The target was the T9SS C-terminal target domain-containing protein from a candidate division Zixibacteria bacterium.

Target sequence: MAESFRLSASPNPFNPATAVGYRLPAPGHVSLRVYDTAGREVKTLVDGWKEAGSHEAIFDGSGLASGVYLVRMEAGAFTATRKMVLLK

Starting nanobody (VHH), numbered sequentially along the chain: QVKLEESGGGLVQAGGSLRLSCAASERTFTRYPVAWFRQAPGAEREFVAVINSGGSFTYYADSVKGRFTISRDNAKVTVYLQMNNLKREDTAVYFCAVALDRFVELIESGFDYWGQGTQVTVSS

Predicted starting complex, target first:
């Protein structure tokens, strides 16, 4: 059977950058979007078709204020959110 | 006109070491992440390592973790890849690449400028 969905960010807390990892059990469209605590979108990290398996992207917060950021993954019916804490 | 130039490749015995350099023609590249990729004959380019602009963050492919070290010297506008304990499967053309975005996927399409590559051959 296919591997499970995953979403992670490491290191966390981070300064100034972290690796956001995600996993798809089957090929499909995925989005990864980062938001601030006011709900404003900071960045779209991923928006496209991906093969099954593990994937990585770098989120570099050098131009952002210290604080809490949320990465949201959407892949079909699957959704997940992870908190990322930028400590400058 | 942006140029990236890799150097330091060559023939080395398994277990040996090499240090690759990636020199850039434009100082503005010190503001961006730089990665090493490699391509074995008949294969796709695969991610090896990445370093952010300030050098404070590095990330490695699982296949090279613990053996390879990426570093940069922004005064020289140069990024390095120290390769230790080389194995036959490390044989490839090694490319450096620059992404013009701080938020970059670690795949070939995530990078905007590429060097010409330098050959690394690991013999038994």
């Amino acid at each position: 059977m296919a591997e499970s969905f995953r979403l992670s960010a490491s290191p966390n807390p981070f300064n100034p950058a972290t690796a956001v990892g995600y996993r798809l059990p089957a090929p499909g469209h995925v989005s990864l979007r980062v938001y601030d605590t006011a709900g404003r979108e900071v960045k779209t990290l991923v928006d496209g078709w991906k093969e099954a398996g593990s994937h990585e992207a770098i989120f570099d917060g050098s131009g952002l204020a210290s604080g809490v950021y949320l990465v949201r993954m959407e892949a079909g019916a699957f959704t997940a959110t992870r908190k990322m804490v930028l400590l400058k | 006109q942006v140029k990236l130039e890799e150097s330091g490749g060559g023939l080395v015995q398994a277990g040996g070491s090499l240090r690759l350099s990636c020199a850039a023609s434009e100082r503005t590249f010190t503001r961006y992440p730089v990665a090493w990729f490699r391509q074995a004959p008949g294969a796709e380019r695969e991610f090896v390592a990445v370093i952010n602009s300030g050098g404070s963050f590095t990330y490695y492919a699982d296949s090279v973790k613990g053996r390879f070290t990426i570093s940069r010297d922004n005064a020289k506008v140069t990024v390095y890849l120290q390769m230790n304990n080389l194995k036959r499967e490390d044989t490839a053309v090694y490319f450096c690449a620059v992404a013009l975005d701080r938020f970059v996927e670690l795949i070939e399409s995530g990078f905007d400028y590429w060097g010409q590559g330098t050959q690394v051959t690991v013999s038994s």

All structures and effects on binding described here were computed, and none was measured in an experiment.

## Mutant 1: Y59H+F103R

With Y59H+F103R, predicted affinity fell far below that of the starting design, which served as the reference. In the reference, binder Y59 in CDR2 lay against target A19 and E56, and binder F103 in CDR3 against target L45 and F59. The mutant could not be placed reliably on the target. A charged arginine probably suited the nonpolar L45 and F59 poorly, although the histidine may also have contributed.

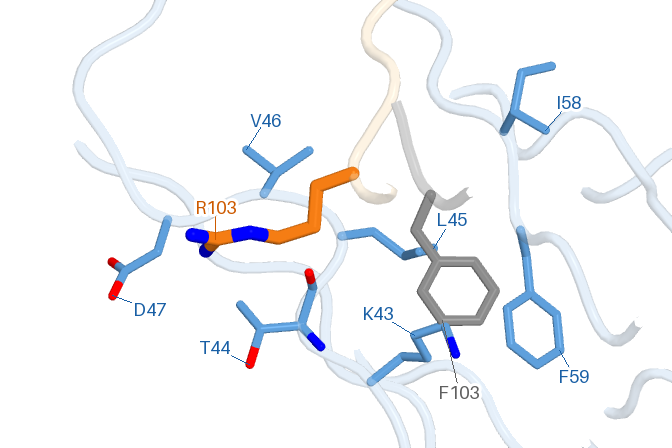
F103R near target L45, V46 and F59, with the old side chain in gray, the new one in orange and target residues in blue. In every panel, a dashed line is a polar contact in that particular model; the text goes by what most predictions agree on, which may be fewer bonds.

## Mutant 2: F57I+F103I

F57I+F103I was a much poorer predicted binder, with no dependable binding geometry. Binder F57 in CDR2 had spread across target P11, A17, T18, A19 and I58. Both changes exchanged a flat ring for a smaller, branched side chain, suggesting that hydrophobicity alone was insufficient at one or both positions.

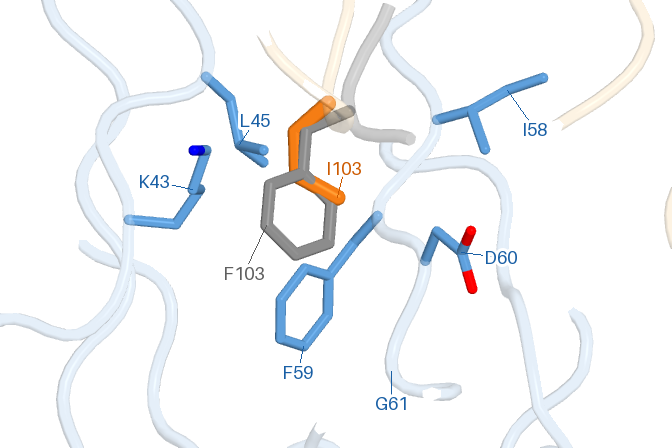
F103I beside target K43, L45 and F59.

## Mutant 3: S56R+F103L

S56R+F103L was predicted to diminish binding greatly, and the modelled complex was uncertain. Binder S56 had only grazed target P16. Arginine may have crowded that edge of the interface, or leucine may have covered target L45 and F59 less well than phenylalanine.

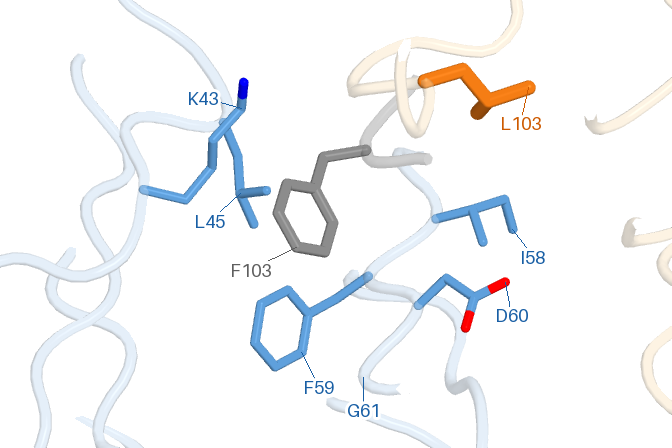
F103L overlaid on the reference pose, near target L45 and F59.

## Mutant 4: I107P

After I107P, computed binding went down sharply and no reliable complex emerged. The marginal contact between binder I107 and target K50 did not explain so large a loss. Proline restricts the backbone and may have distorted CDR3 next to binder L106, which had shared a main-chain hydrogen bond with target E56.

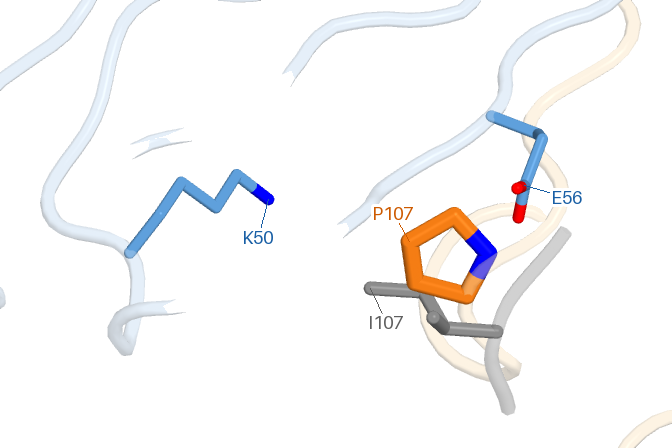
I107P overlaid on the reference pose, with target K50 and E56.

## Mutant 5: F103G+L106V

F103G+L106V greatly reduced predicted binding and left the nanobody's placement unresolved. Glycine removed the ring that had met target L45 and F59, and probably loosened the loop. Valine shortened the side chain that had rested on target E56 and I58. Their separate effects could not be distinguished.

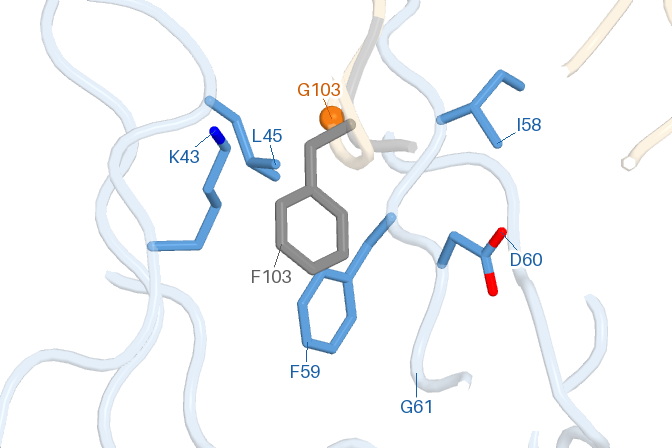
F103G with target L45, I58 and F59.

## Mutant 6: F103I+I107R

F103I+I107R was a poorer predicted binder than the reference, though the loss was milder than in the preceding mutants. Binder I103 still reached target L45 but not F59. Binder R107 hydrogen-bonded to the backbone of target S54 and lay against H55, and binder E105 gained packing against target K50. Meanwhile, binder F57 lost its packing with target A19, as did binder R102 with target D60. The arginine's contacts may have partly offset a poorer fit at position 103.

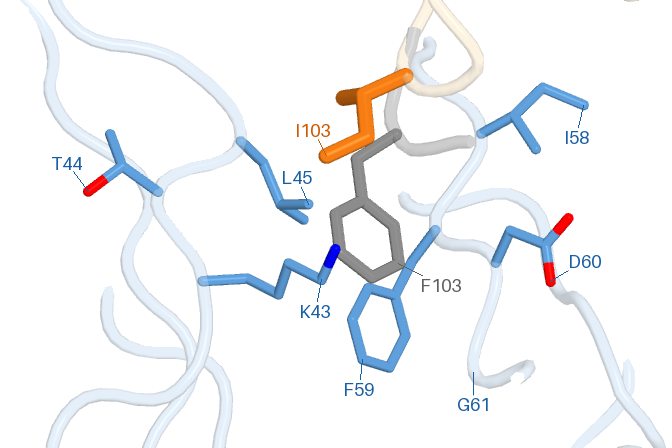
F103I among target K43, L45, F59 and D60.

## Mutant 7: F103E

With F103E alone, predicted affinity fell steeply and no trustworthy bound structure was obtained. This single change showed the sensitivity of binder position 103. A carboxylate is costly to remove from water, and the nonpolar side chains of target L45 and F59 presumably offered little in return.

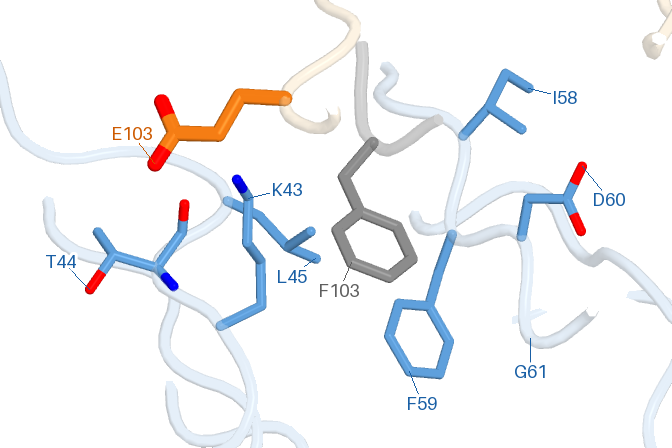
F103E superimposed on the reference pose, near target K43, L45 and F59.

## Mutant 8: F57S

F57S was predicted to diminish binding severely, leaving no well-defined complex. Small, polar serine probably could not cover the surface that the ring had spanned, from target P11 across A17, T18 and A19 to I58.

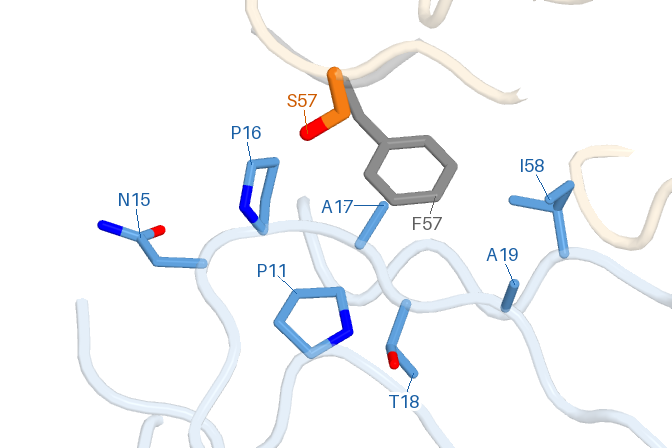
F57S overlaid on the reference pose, with target P11, A17, T18, A19 and I58.

## Mutant 9: L106I

L106I left predicted binding essentially unchanged and was not carried forward. Isoleucine preserved the main-chain hydrogen bond with target E56 and the packing against target E56 and I58, while binder Y59 gained contact with target I58. Either aliphatic isomer appeared to fit in this background.

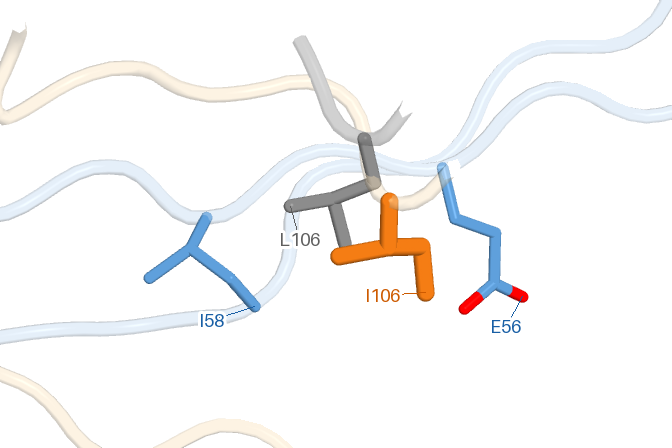
L106I beside target E56 and I58.

## Mutant 10: V50D

For V50D, computed binding went down by a wide margin, and the binding mode was uncertain. Binder V50 in CDR2 had touched target I58, as had binder F57, V104 and L106. Aspartate likely introduced an uncompensated charge into this hydrophobic cluster.

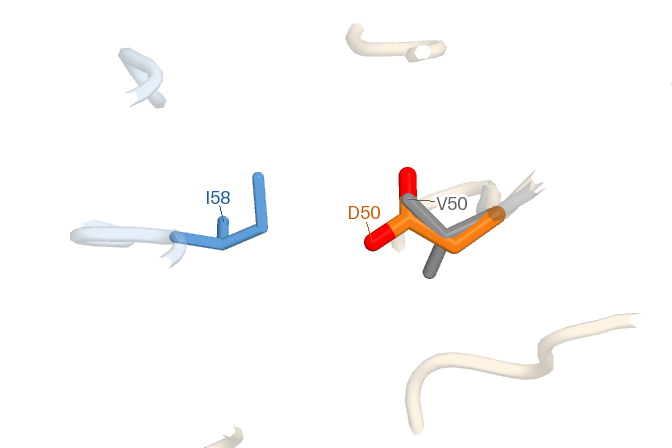
V50D superimposed on the reference pose, next to target I58.

## Mutant 11: F57Y+Y59E

F57Y+Y59E was a far poorer predicted binder and could not be positioned with confidence. Tyrosine kept the ring at binder position 57 but added a hydroxyl near a largely nonpolar surface. Glutamate replaced the ring that had lain on target A19 and E56, and may have been repelled by E56. Either change could have caused the loss.

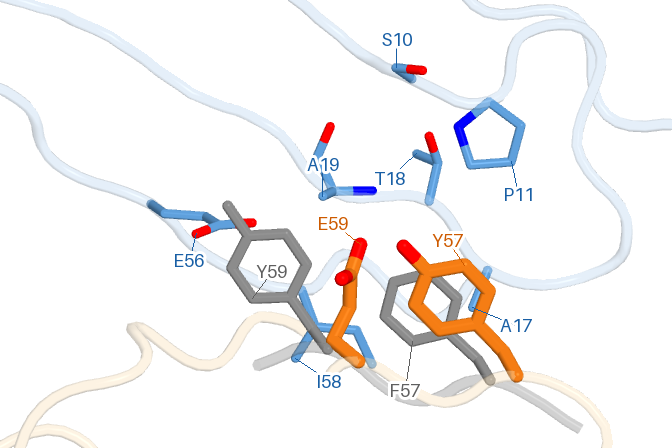
F57Y+Y59E with target P11, A17, A19, E56 and I58.

## Mutant 12: P33V+S53G

With P33V+S53G, predicted affinity rose, and this mutant replaced the starting design as the reference. Neither binder position, 33 in CDR1 or 53 in CDR2, touched the target consistently before or after, and binder V104 lost its packing against target I58. The contacts therefore did not explain the gain. Removing a proline and adding a glycine may have let the loops settle more favorably.

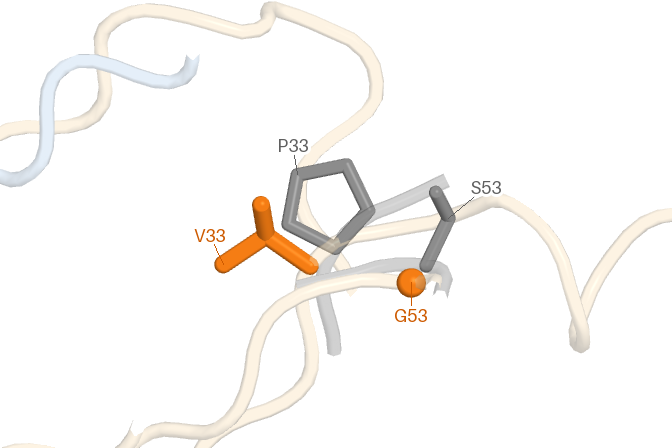
P33V+S53G, with no target residue near enough to be drawn.

## Mutant 13: N52Y+R102N

N52Y+R102N strongly reduced predicted binding relative to the new reference. There, binder R102 had formed a salt bridge with target D60 and a hydrogen bond to target S62. Asparagine lost both, but kept the packing and main-chain bond with D60 and added a hydrogen bond to target K43. Binder N52 had only brushed target P16, A17 and D60, whereas tyrosine packed against D60 and hydrogen-bonded to it. The salt bridge between binder D101 and target K43 disappeared. The new hydrogen bonds may not have repaid the cost of fitting a bulky ring and burying polar groups.

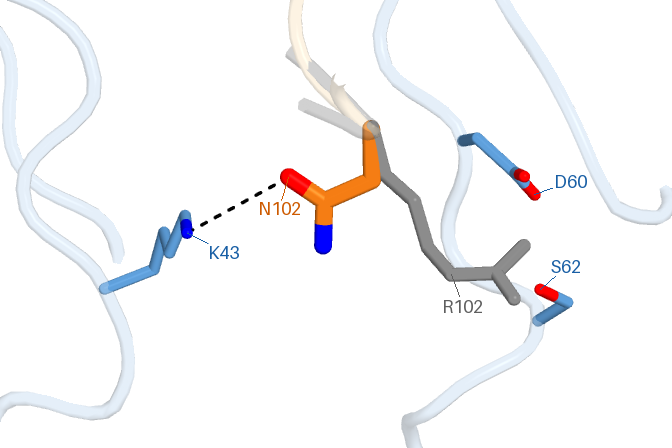
R102N near target K43, D60 and S62.

## Mutant 14: V104I+L106I

After V104I+L106I, predicted affinity fell far below the reference. The contacts gave no clear reason: the main-chain bonds to target I58 and E56 persisted, and binder I106 even added packing against target A57. Because L106I had been neutral alone, the extra bulk at position 104, or the pairing, was the likelier cause, although that earlier comparison predated P33V+S53G.

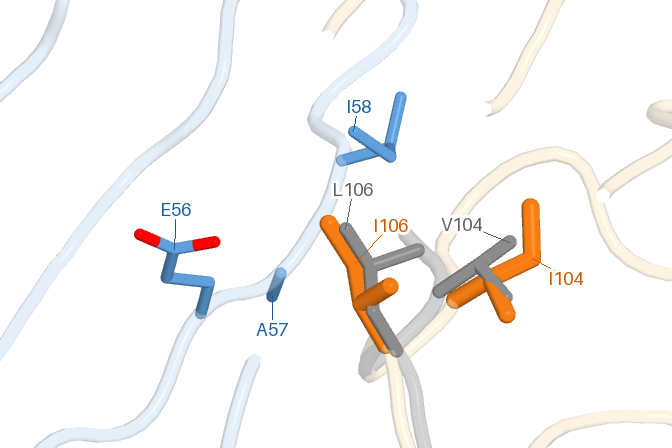
V104I+L106I alongside target E56, A57 and I58.

## Mutant 15: R102L

R102L was predicted to boost binding and was carried into the reference. Leucine retained the packing and main-chain bond with target D60 while giving up arginine's salt bridge to D60 and hydrogen bond to target S62. Binder N52 gained a hydrogen bond to target D60, and binder D101 lost its salt bridge with target K43. Position 102 thus appeared to need backbone pairing and packing more than charge. Since mutant 13 had lost the same salt bridges, their absence alone was unlikely to explain its decline.

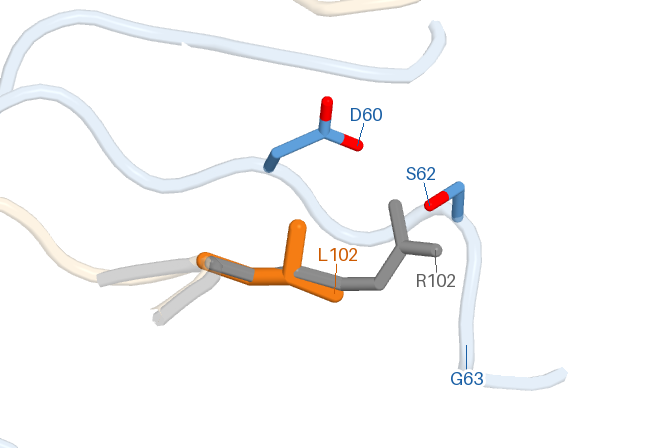
R102L with target D60, S62 and G63.

## Mutant 16: V33I+L102V

With V33I+L102V, computed binding went up again, and the mutant became the reference. Binder V102 kept leucine's interactions with target D60 and also lay against target K43. Binder V33 had come to rest on target I58 in the preceding reference, whereas I33 only skimmed target I58 and D60. Binder D101 recovered its salt bridge with target K43, binder Y59 gained packing against target I58, and binder N52 lost its hydrogen bond to target D60. Beta-branched valine may have suited the extended CDR3 backbone, but neither change was tested alone.

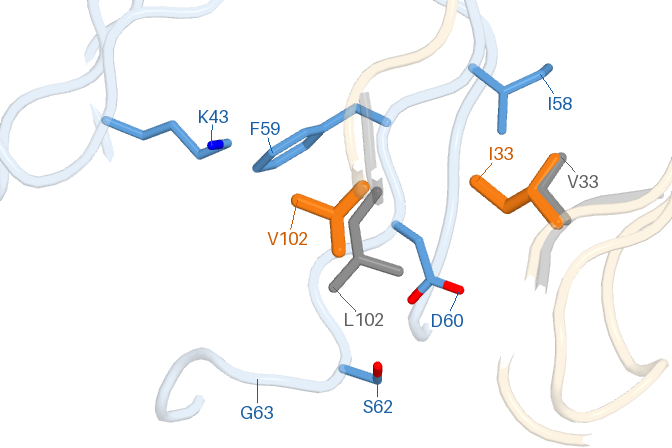
V33I+L102V near target K43, I58 and D60.

## Overall best design and target preferences

Mutant 16 was the best design, carrying P33I+S53G+R102V relative to the start, and its predicted binding was greatly improved overall.

Final sequence: QVKLEESGGGLVQAGGSLRLSCAASERTFTRYIVAWFRQAPGAEREFVAVINGGGSFTYYADSVKGRFTISRDNAKVTVYLQMNNLKREDTAVYFCAVALDVFVELIESGFDYWGQGTQVTVSS

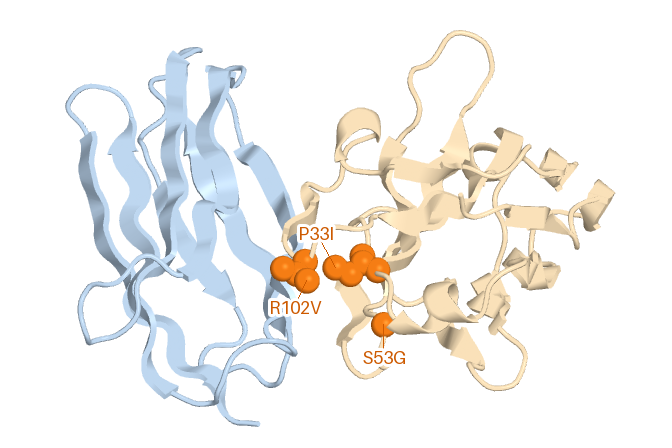
The whole final complex, with the target in pale blue, the binder in pale orange and side chains that differ from the start as orange spheres.

The predictions favored a CDR3 that ran along a target strand, with binder V102, V104 and L106 forming main-chain hydrogen bonds to target D60, I58 and E56, respectively. They favored an aliphatic residue at binder position 102 and retention of valine at 104, while 106 accepted leucine or, in the starting background, isoleucine. Phenylalanine was preferred at binder position 103, where it finally contacted target V20, L45, V46, A57 and F59, and at 57, where it covered target A17, T18, A19 and I58. Nonpolar V50 and aromatic Y59 of the binder completed the packing around target I58.

Polar contacts flanked this core: binder D101 paired with target K43, binder E105 with target K50 and Y22, and binder Y59 with target E56. Isoleucine at binder position 33 and glycine at 53 accompanied predicted gains, though neither was isolated.

The predictions argued against replacing either phenylalanine, placing a charge at binder position 50 or 103, or introducing proline at 107. New hydrogen bonds or extra contacts did not by themselves ensure better computed binding.